# Fitting a minibinder to a phage head-to-tail stopper

How do you grip a surface where greasy side chains sit among positive charges? This site on the head-to-tail stopper from unclassified Caudoviricetes, made mostly of loops, mixes methionine, proline and leucine with arginine. A binder has to cover the nonpolar groups while leaving each charge with water or a partner.

Target sequence: MRPPMRQEAIIFFEDRTKPTDRHGKYPETVTRTKARVKFTTVVVEDVNGVDRQARLEVDLPPDIDLYNGIRIKARDPLGEWHEAEVVNIDDSLTLAGNRLLFRTVLCA

Starting minibinder, 82 residues: SRRERLKMAAKMLLEEIQDEAERRGIKEQDEIDELLWAVFQYVDGKGGSAEVLIREIREFAERFPELREKFLELARLVEALA

The predicted pose of the binder on its target:
């Protein structure tokens, strides 16, 4: 089942299908969303085979666009904002496996 | 085991209640989700009080008559797991 989402996150989505500016920055869309934010201390391997230490676990609505390396800001249960990078994305399905319920990101 | 079957039945019913509340567009979805999550954690062995949860489930059965029978069934499953 879907967890309650009492916190919030801001997702900074770069459109990497377009050219960068002269400083190497892609065009960026900013999305603010409800979220469940909790602390973690898990080591995960990124897509390049490099071990990363995650410090936040963030559950997000199923319709949030994500990619590994995306930058986020997450507001923890105490109301403090944390800036982090997504290093792992895991999708949670219904028990029957037929519908996406929510997305979970590990952030370093 | 009977206990594992009861846990699975409770988890299935929790998902069904959440889905039906969403489908019906119940304005208090966030409140329903909070109770359902607390029950899920209890069924999963992660804490909570069966007595308190059963009382709250029965209160929600009264408060949301369109979900009454499912909430009452959930209360019975939590009682059986207690």
């Amino acid at each position: 089942m879907r967890p309650p989402m009492r916190q919030e996150a801001i997702i900074f989505f770069e459109d990497r299908t377009k050219p960068t500016d002269r400083h190497g920055k892609y065009p960026e869309t900013v999305t603010r969303t409800k979220a469940r934010v909790k602390f973690t201390t898990v080591v995960v391997e990124d897509v390049n085979g490099v071990d990363r230490q995650a410090r936040l676990e963030v559950d997000l609505p199923p319709d949030i666009d994500l990619y590994n390396g995306i930058r986020i800001k997450a507001r923890d249960p105490l109301g403090e904002w944390h800036e982090a990078e997504v290093v792992n994305i895991d999708d949670s399905l219904t028990l029957a496996g037929n519908r996406l319920l929510f997305r979970t990101v590990l952030c370093a | 085991s009977r206990r594992e079957r009861l846990k699975m039945a409770a988890k299935m019913l929790l998902e069904e209640i959440q889905d039906e509340a969403e489908r019906r567009g119940i304005k208090e979805q966030d409140e329903i989700d909070e109770l359902l999550w607390a029950v899920f954690q209890y069924v999963d062995g992660k804490g909570g009080s069966a007595e308190v949860l059963i009382r709250e489930i029965r209160e929600f059965a009264e408060r949301f008559p369109e979900l009454r029978e499912k909430f009452l069934e959930l209360a019975r499953l939590v009682e059986a797991l207690a």

Every structure and binding outcome here is computed rather than measured.

At the start, binder helix 1 meets target M1, R2, L95 and R99, while helix 2 lies along the target's N-terminal segment. Each variant is compared with the baseline, the best design so far, and a mutation is carried forward only if it improves on that design.

## 1. F40Y

Is the effect of F40Y on affinity enhancing, neutral or detrimental?

Result: Neutral, as predicted. Either ring on helix 2 rests against target M1, and the added hydroxyl finds no new partner.

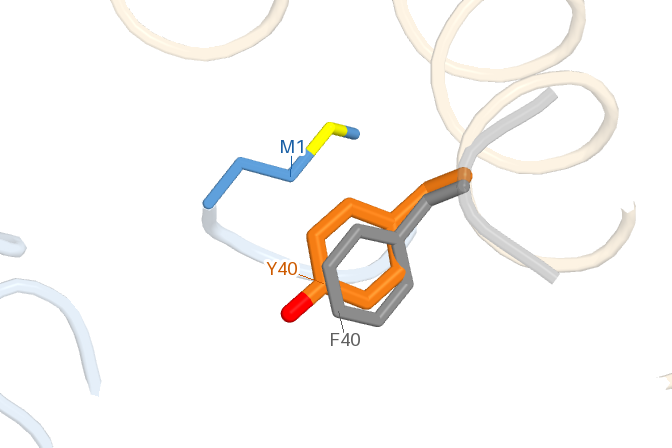
F40Y beside target M1, with the old side chain gray, the new one orange and target residues blue. Throughout, dashed lines are the polar contacts of just the one model drawn; the text goes by what most predictions agree on, which may be fewer bonds.

## 2. D30E

Does D30E cost us anything in binding?

Result: No cost; predicted binding holds. Binder D30, on helix 2, has no stable contact with the target. The longer glutamate only grazes target R6 and K34, forming no salt bridge.

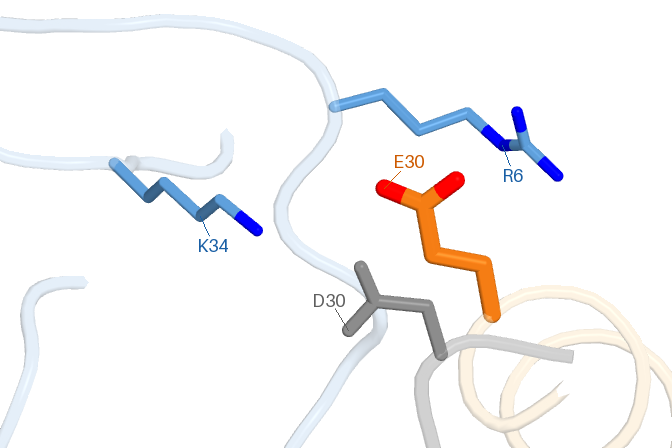
D30E with target R6 and K34.

## 3. F40I

With F40I, would you call the binder stronger or weaker?

Result: Neither; it is predicted to be comparable. Isoleucine takes over the packing against target M1, which suggests that this contact needs no aromatic ring.

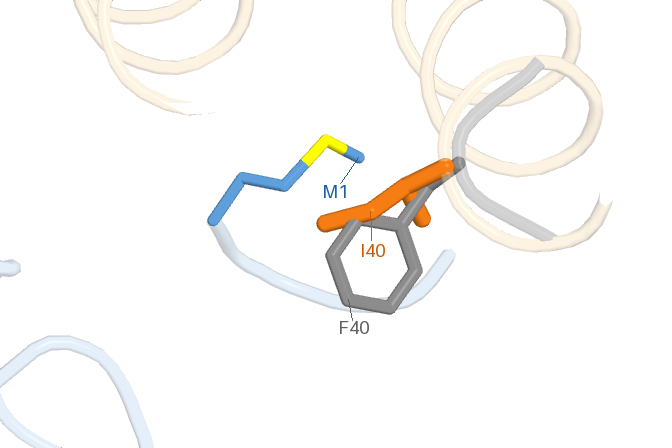
F40I with target M1.

## 4. M12I

How would M12I change the interaction with the target?

Result: It is not expected to change it. On helix 1, flexible methionine and branched isoleucine alike only brush target L95.

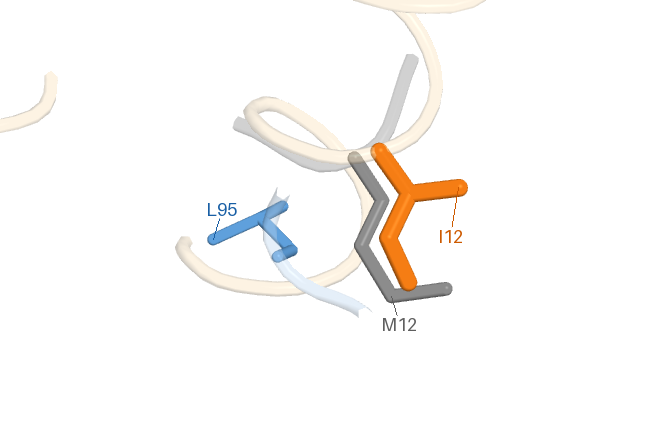
M12I with target L95.

## 5. E34W

Does E34W make this a better or a worse binder?

Result: Neither; modelled binding stays comparable. Tryptophan keeps this helix 2 position against target P4 and R6 but gives up the salt bridge to R6. Binder D30 picks up that bridge, perhaps compensating, while binder W37 loses its contact with target R2.

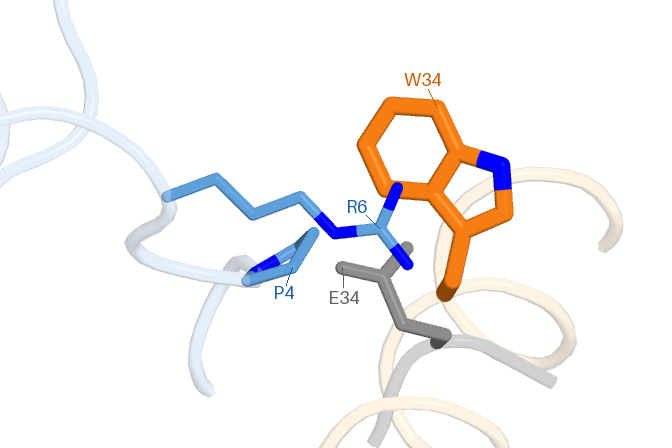
E34W with target P4 and R6.

## 6. D33Q

What is your best estimate: does D33Q strengthen, weaken or preserve binding?

Result: Preserves it, by the computed estimate. On helix 2, a salt bridge with target R2 gives way to a hydrogen bond to its backbone. A neutral polar contact apparently serves as well.

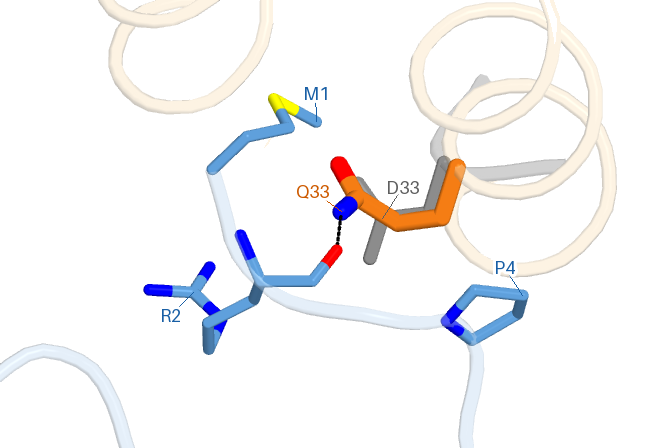
D33Q with target M1, R2 and P4.

## 7. E22K

Would you classify E22K as enhancing, neutral or detrimental?

Result: Detrimental to predicted affinity. Binder E22, on helix 1, forms a salt bridge with target R2; with lysine, the binder cannot be placed reliably. The likely reason is that attraction to the arginine becomes repulsion.

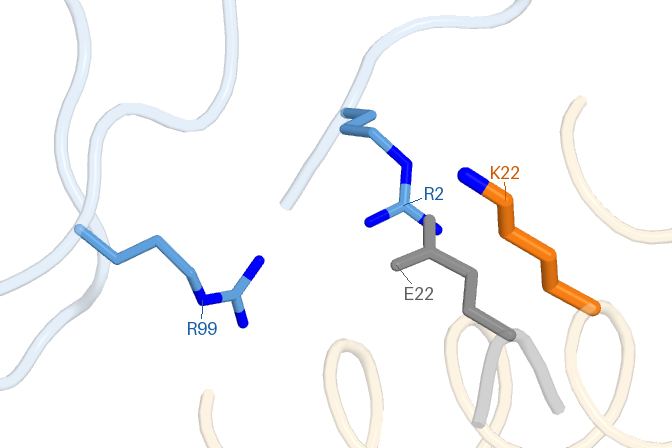
E22K with target R2 and R99.

## 8. D33Y

Do we give up any binding with D33Y?

Result: Yes, predicted binding drops. The aspartate that pairs with target R2 is gone, and the binding arrangement becomes uncertain. Since uncharged glutamine is tolerated here, the ring's bulk is a likelier cause than the missing charge.

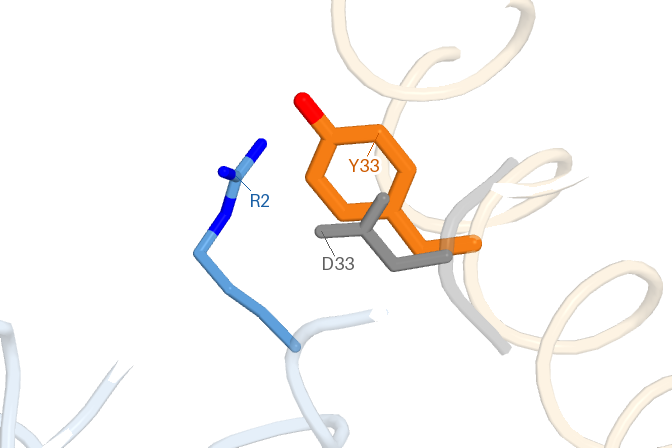
D33Y with target R2.

## 9. A75L

If we make A75L, is the binder stronger or weaker?

Result: Neither, according to the prediction. This helix 4 position makes no lasting contact with the target as alanine or as leucine.

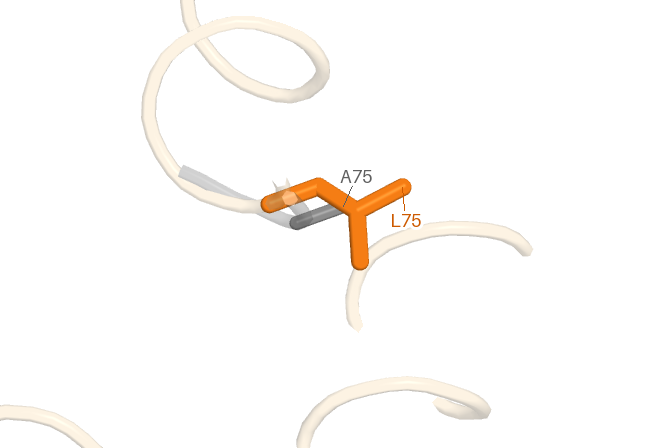
A75L, with no target residue close enough to be drawn.

## 10. L36F

What would L36F do to the interaction?

Result: It is predicted to weaken it. Binder L36, on helix 2, nestles against target M1, whereas the phenylalanine variant has no dependable docked position. Both residues are hydrophobic, so the larger, rigid ring may simply not fit.

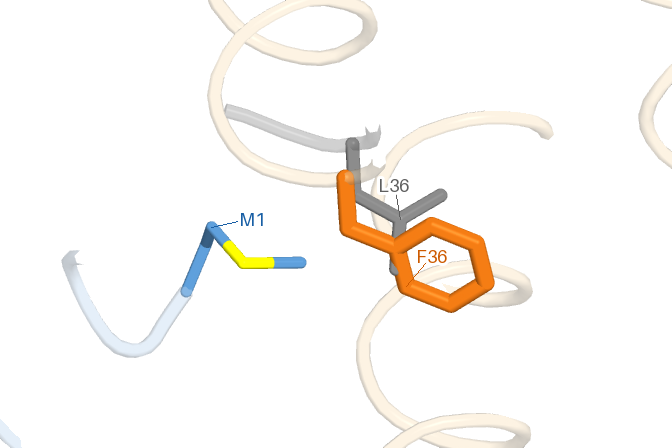
L36F with target M1.

## 11. M12R

Can you assess whether M12R gives a better or a worse binder?

Result: Neither; computed binding is similar. Arginine skims target L95 just as methionine does, and its charge gains no partner.

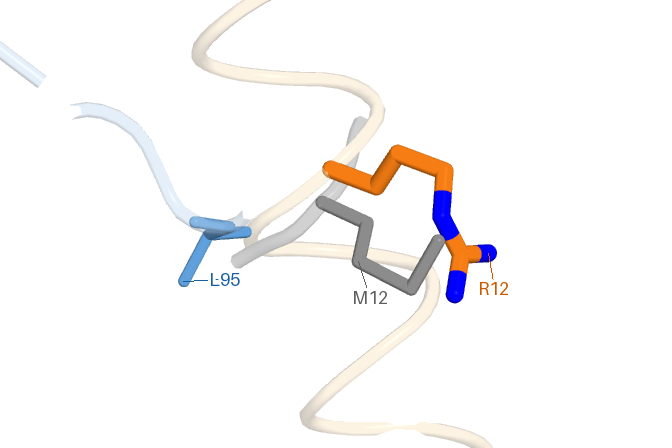
M12R with target L95.

## 12. M12W

Would you estimate that M12W strengthens, weakens or preserves binding?

Result: Strengthens, by this prediction. Where methionine hardly reaches target L95, tryptophan lies against both L95 and A96. Its broad ring probably covers nonpolar loop surface that the narrower side chains miss. M12W joins the baseline.

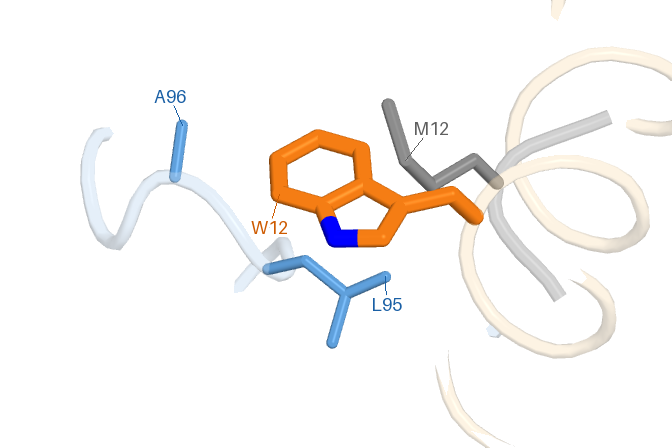
M12W with target L95 and A96.

## 13. W12E

Is W12E enhancing, neutral or detrimental for affinity?

Result: Detrimental, as modelled. Packing against target L95 and A96 dwindles to a glancing touch on L95. A smaller, charged side chain seems a poor cover for this patch, and the binder keeps W12.

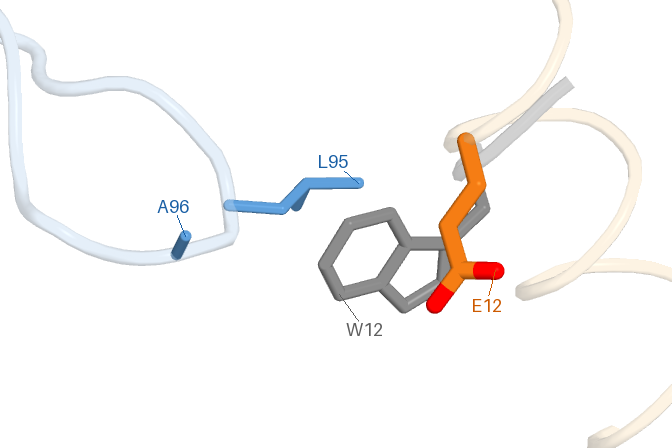
W12E with target L95 and A96.

## 14. D30V

Does D30V carry a cost in binding?

Result: No, it gains predicted binding. Aspartate has no steady partner, but valine settles against target R6, although binder W37 loses a contact with target R36. Arginine has a hydrocarbon stem as well as a charged tip, which may explain why valine helps where glutamate does not. D30V is carried forward.

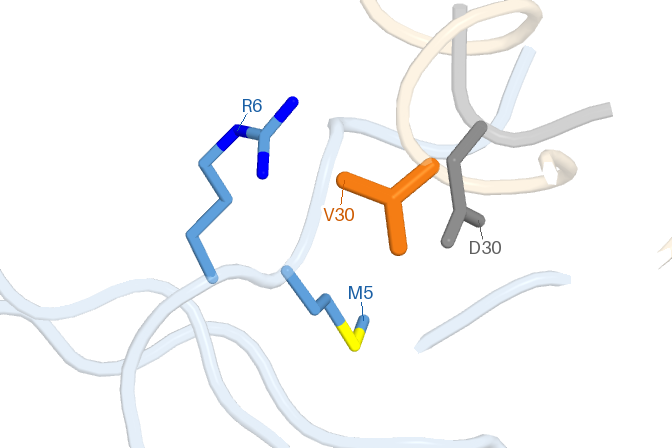
D30V with target M5 and R6.

## 15. W37E

Would you call the W37E variant a stronger or a weaker binder?

Result: Stronger, in the prediction. On helix 2, tryptophan spreads across target M1, R2, P3 and P4. Glutamate retains only P4 from that stretch but forms a salt bridge with R36, on a target strand. The charge pair appears to outweigh the lost packing, and W37E enters the baseline.

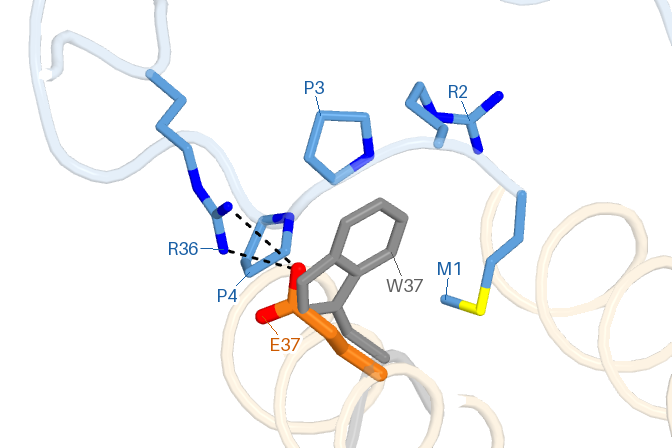
W37E with target M1, R2, P3, P4 and R36.

## 16. L14M

How would L14M alter the hold on the target?

Result: It is expected to strengthen it. Binder L14, on helix 1, makes no consistent target contact. Methionine reaches target M1, plausibly because it is longer and more flexible, and binder V30 also gains packing against target P4. L14M is kept.

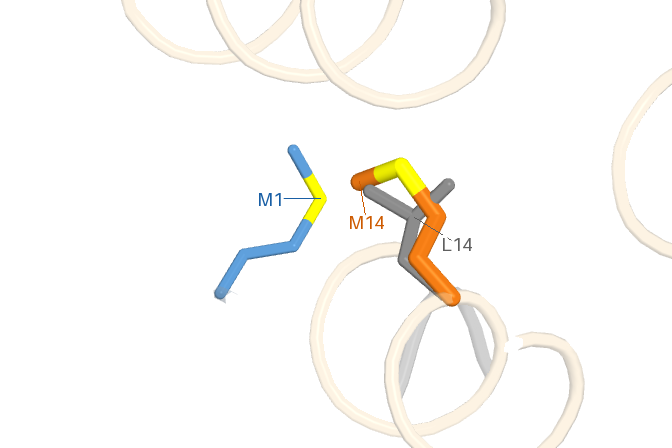
L14M with target M1.

## 17. F40Y

On this baseline, does F40Y make a better or a worse binder?

Result: Neither; predicted binding stays comparable. Tyrosine meets target M1 as phenylalanine does, while binder M14 loses its contact there. The baseline retains F40.

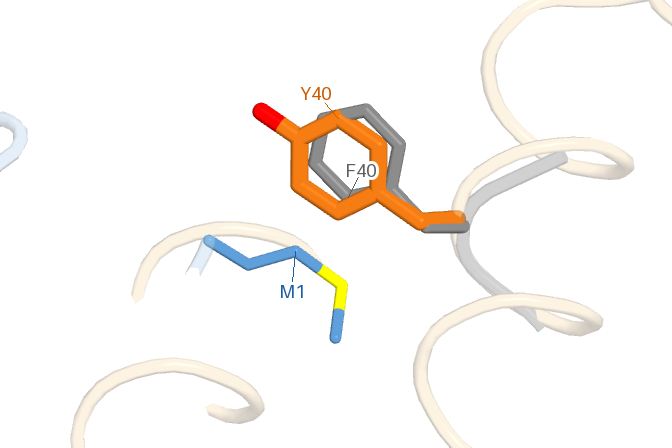
F40Y with target M1.

## 18. E37Y

By your estimate, does E37Y strengthen, weaken or preserve binding?

Result: Weakens, by the computed estimate. Glutamate touches target P4 and pairs with R36. Tyrosine covers target M1, P3, P4 and R36, but offers R36 a hydrogen bond in place of the salt bridge. A neutral hydroxyl seems an inadequate substitute for the charge.

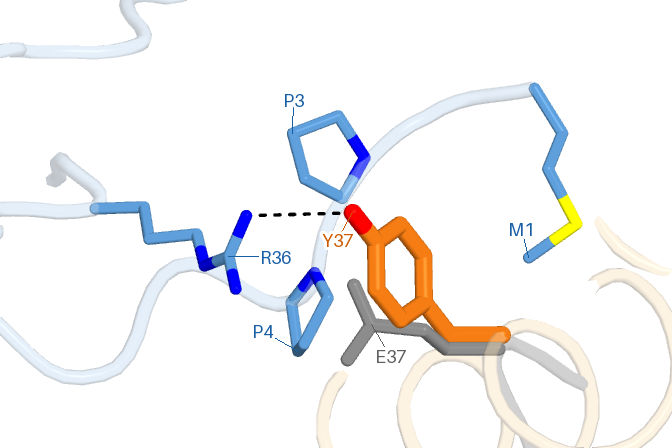
E37Y with target M1, P3, P4 and R36.

## 19. E37W

How would you classify E37W: enhancing, neutral or detrimental?

Result: Detrimental to modelled affinity. Tryptophan lies across target M1, R2, P3, P4 and R36, but the salt bridge to R36 disappears. Both aromatics touch more of the target than glutamate and fare worse, pointing again to charge. The binder keeps E37.

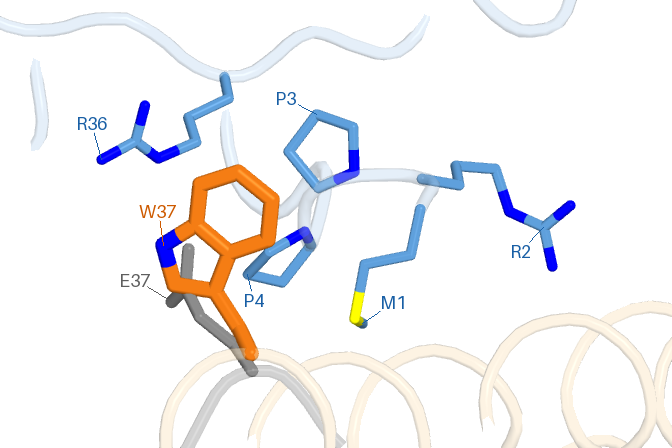
E37W with target M1, R2, P3, P4 and R36.

## What this target wants

The best design carries M12W/L14M/D30V/W37E. It is predicted to bind far better than the start, with a confidently modelled interface.

Final sequence: SRRERLKMAAKWLMEEIQDEAERRGIKEQVEIDELLEAVFQYVDGKGGSAEVLIREIREFAERFPELREKFLELARLVEALA

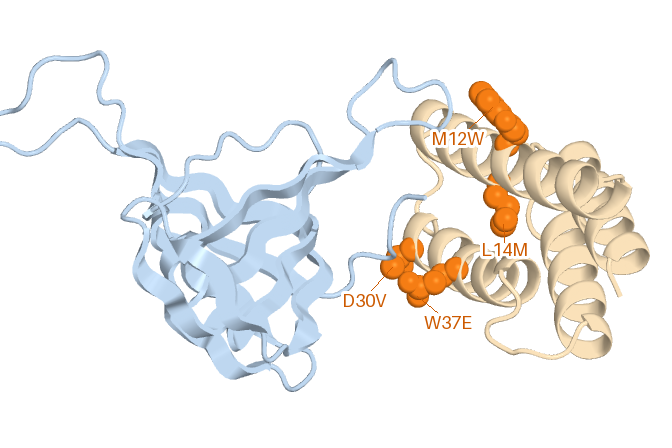
The final complex, with the target pale blue, the binder pale orange and side chains that differ from the start as orange spheres.

The predictions favor nonpolar side chains matched to the shape of each patch. Binder position 12 wants a broad ring over target L95 and A96, and position 30 a compact valine against target P4 and R6. Target M1 is surrounded by binder M14, Q18, L36 and F40, with position 40 also tolerating isoleucine or tyrosine.

They also favor acids that can reach an arginine, above all binder E37 with target R36 and binder E22 with target R2. Binder E34 pairs with target R6, though tryptophan is tolerated there in the starting design. Binder D19 pairs with target R99, and binder E15 and Q18 hydrogen bond to the backbone of target L95 and R2, respectively, but no variant tests these contacts.

On the binder, the predictions argue against a positive charge at 22, an acid at 12, and aromatic rings at 33 or 36. At 37, they prefer the salt bridge to an aromatic ring, even one that covers more of the target.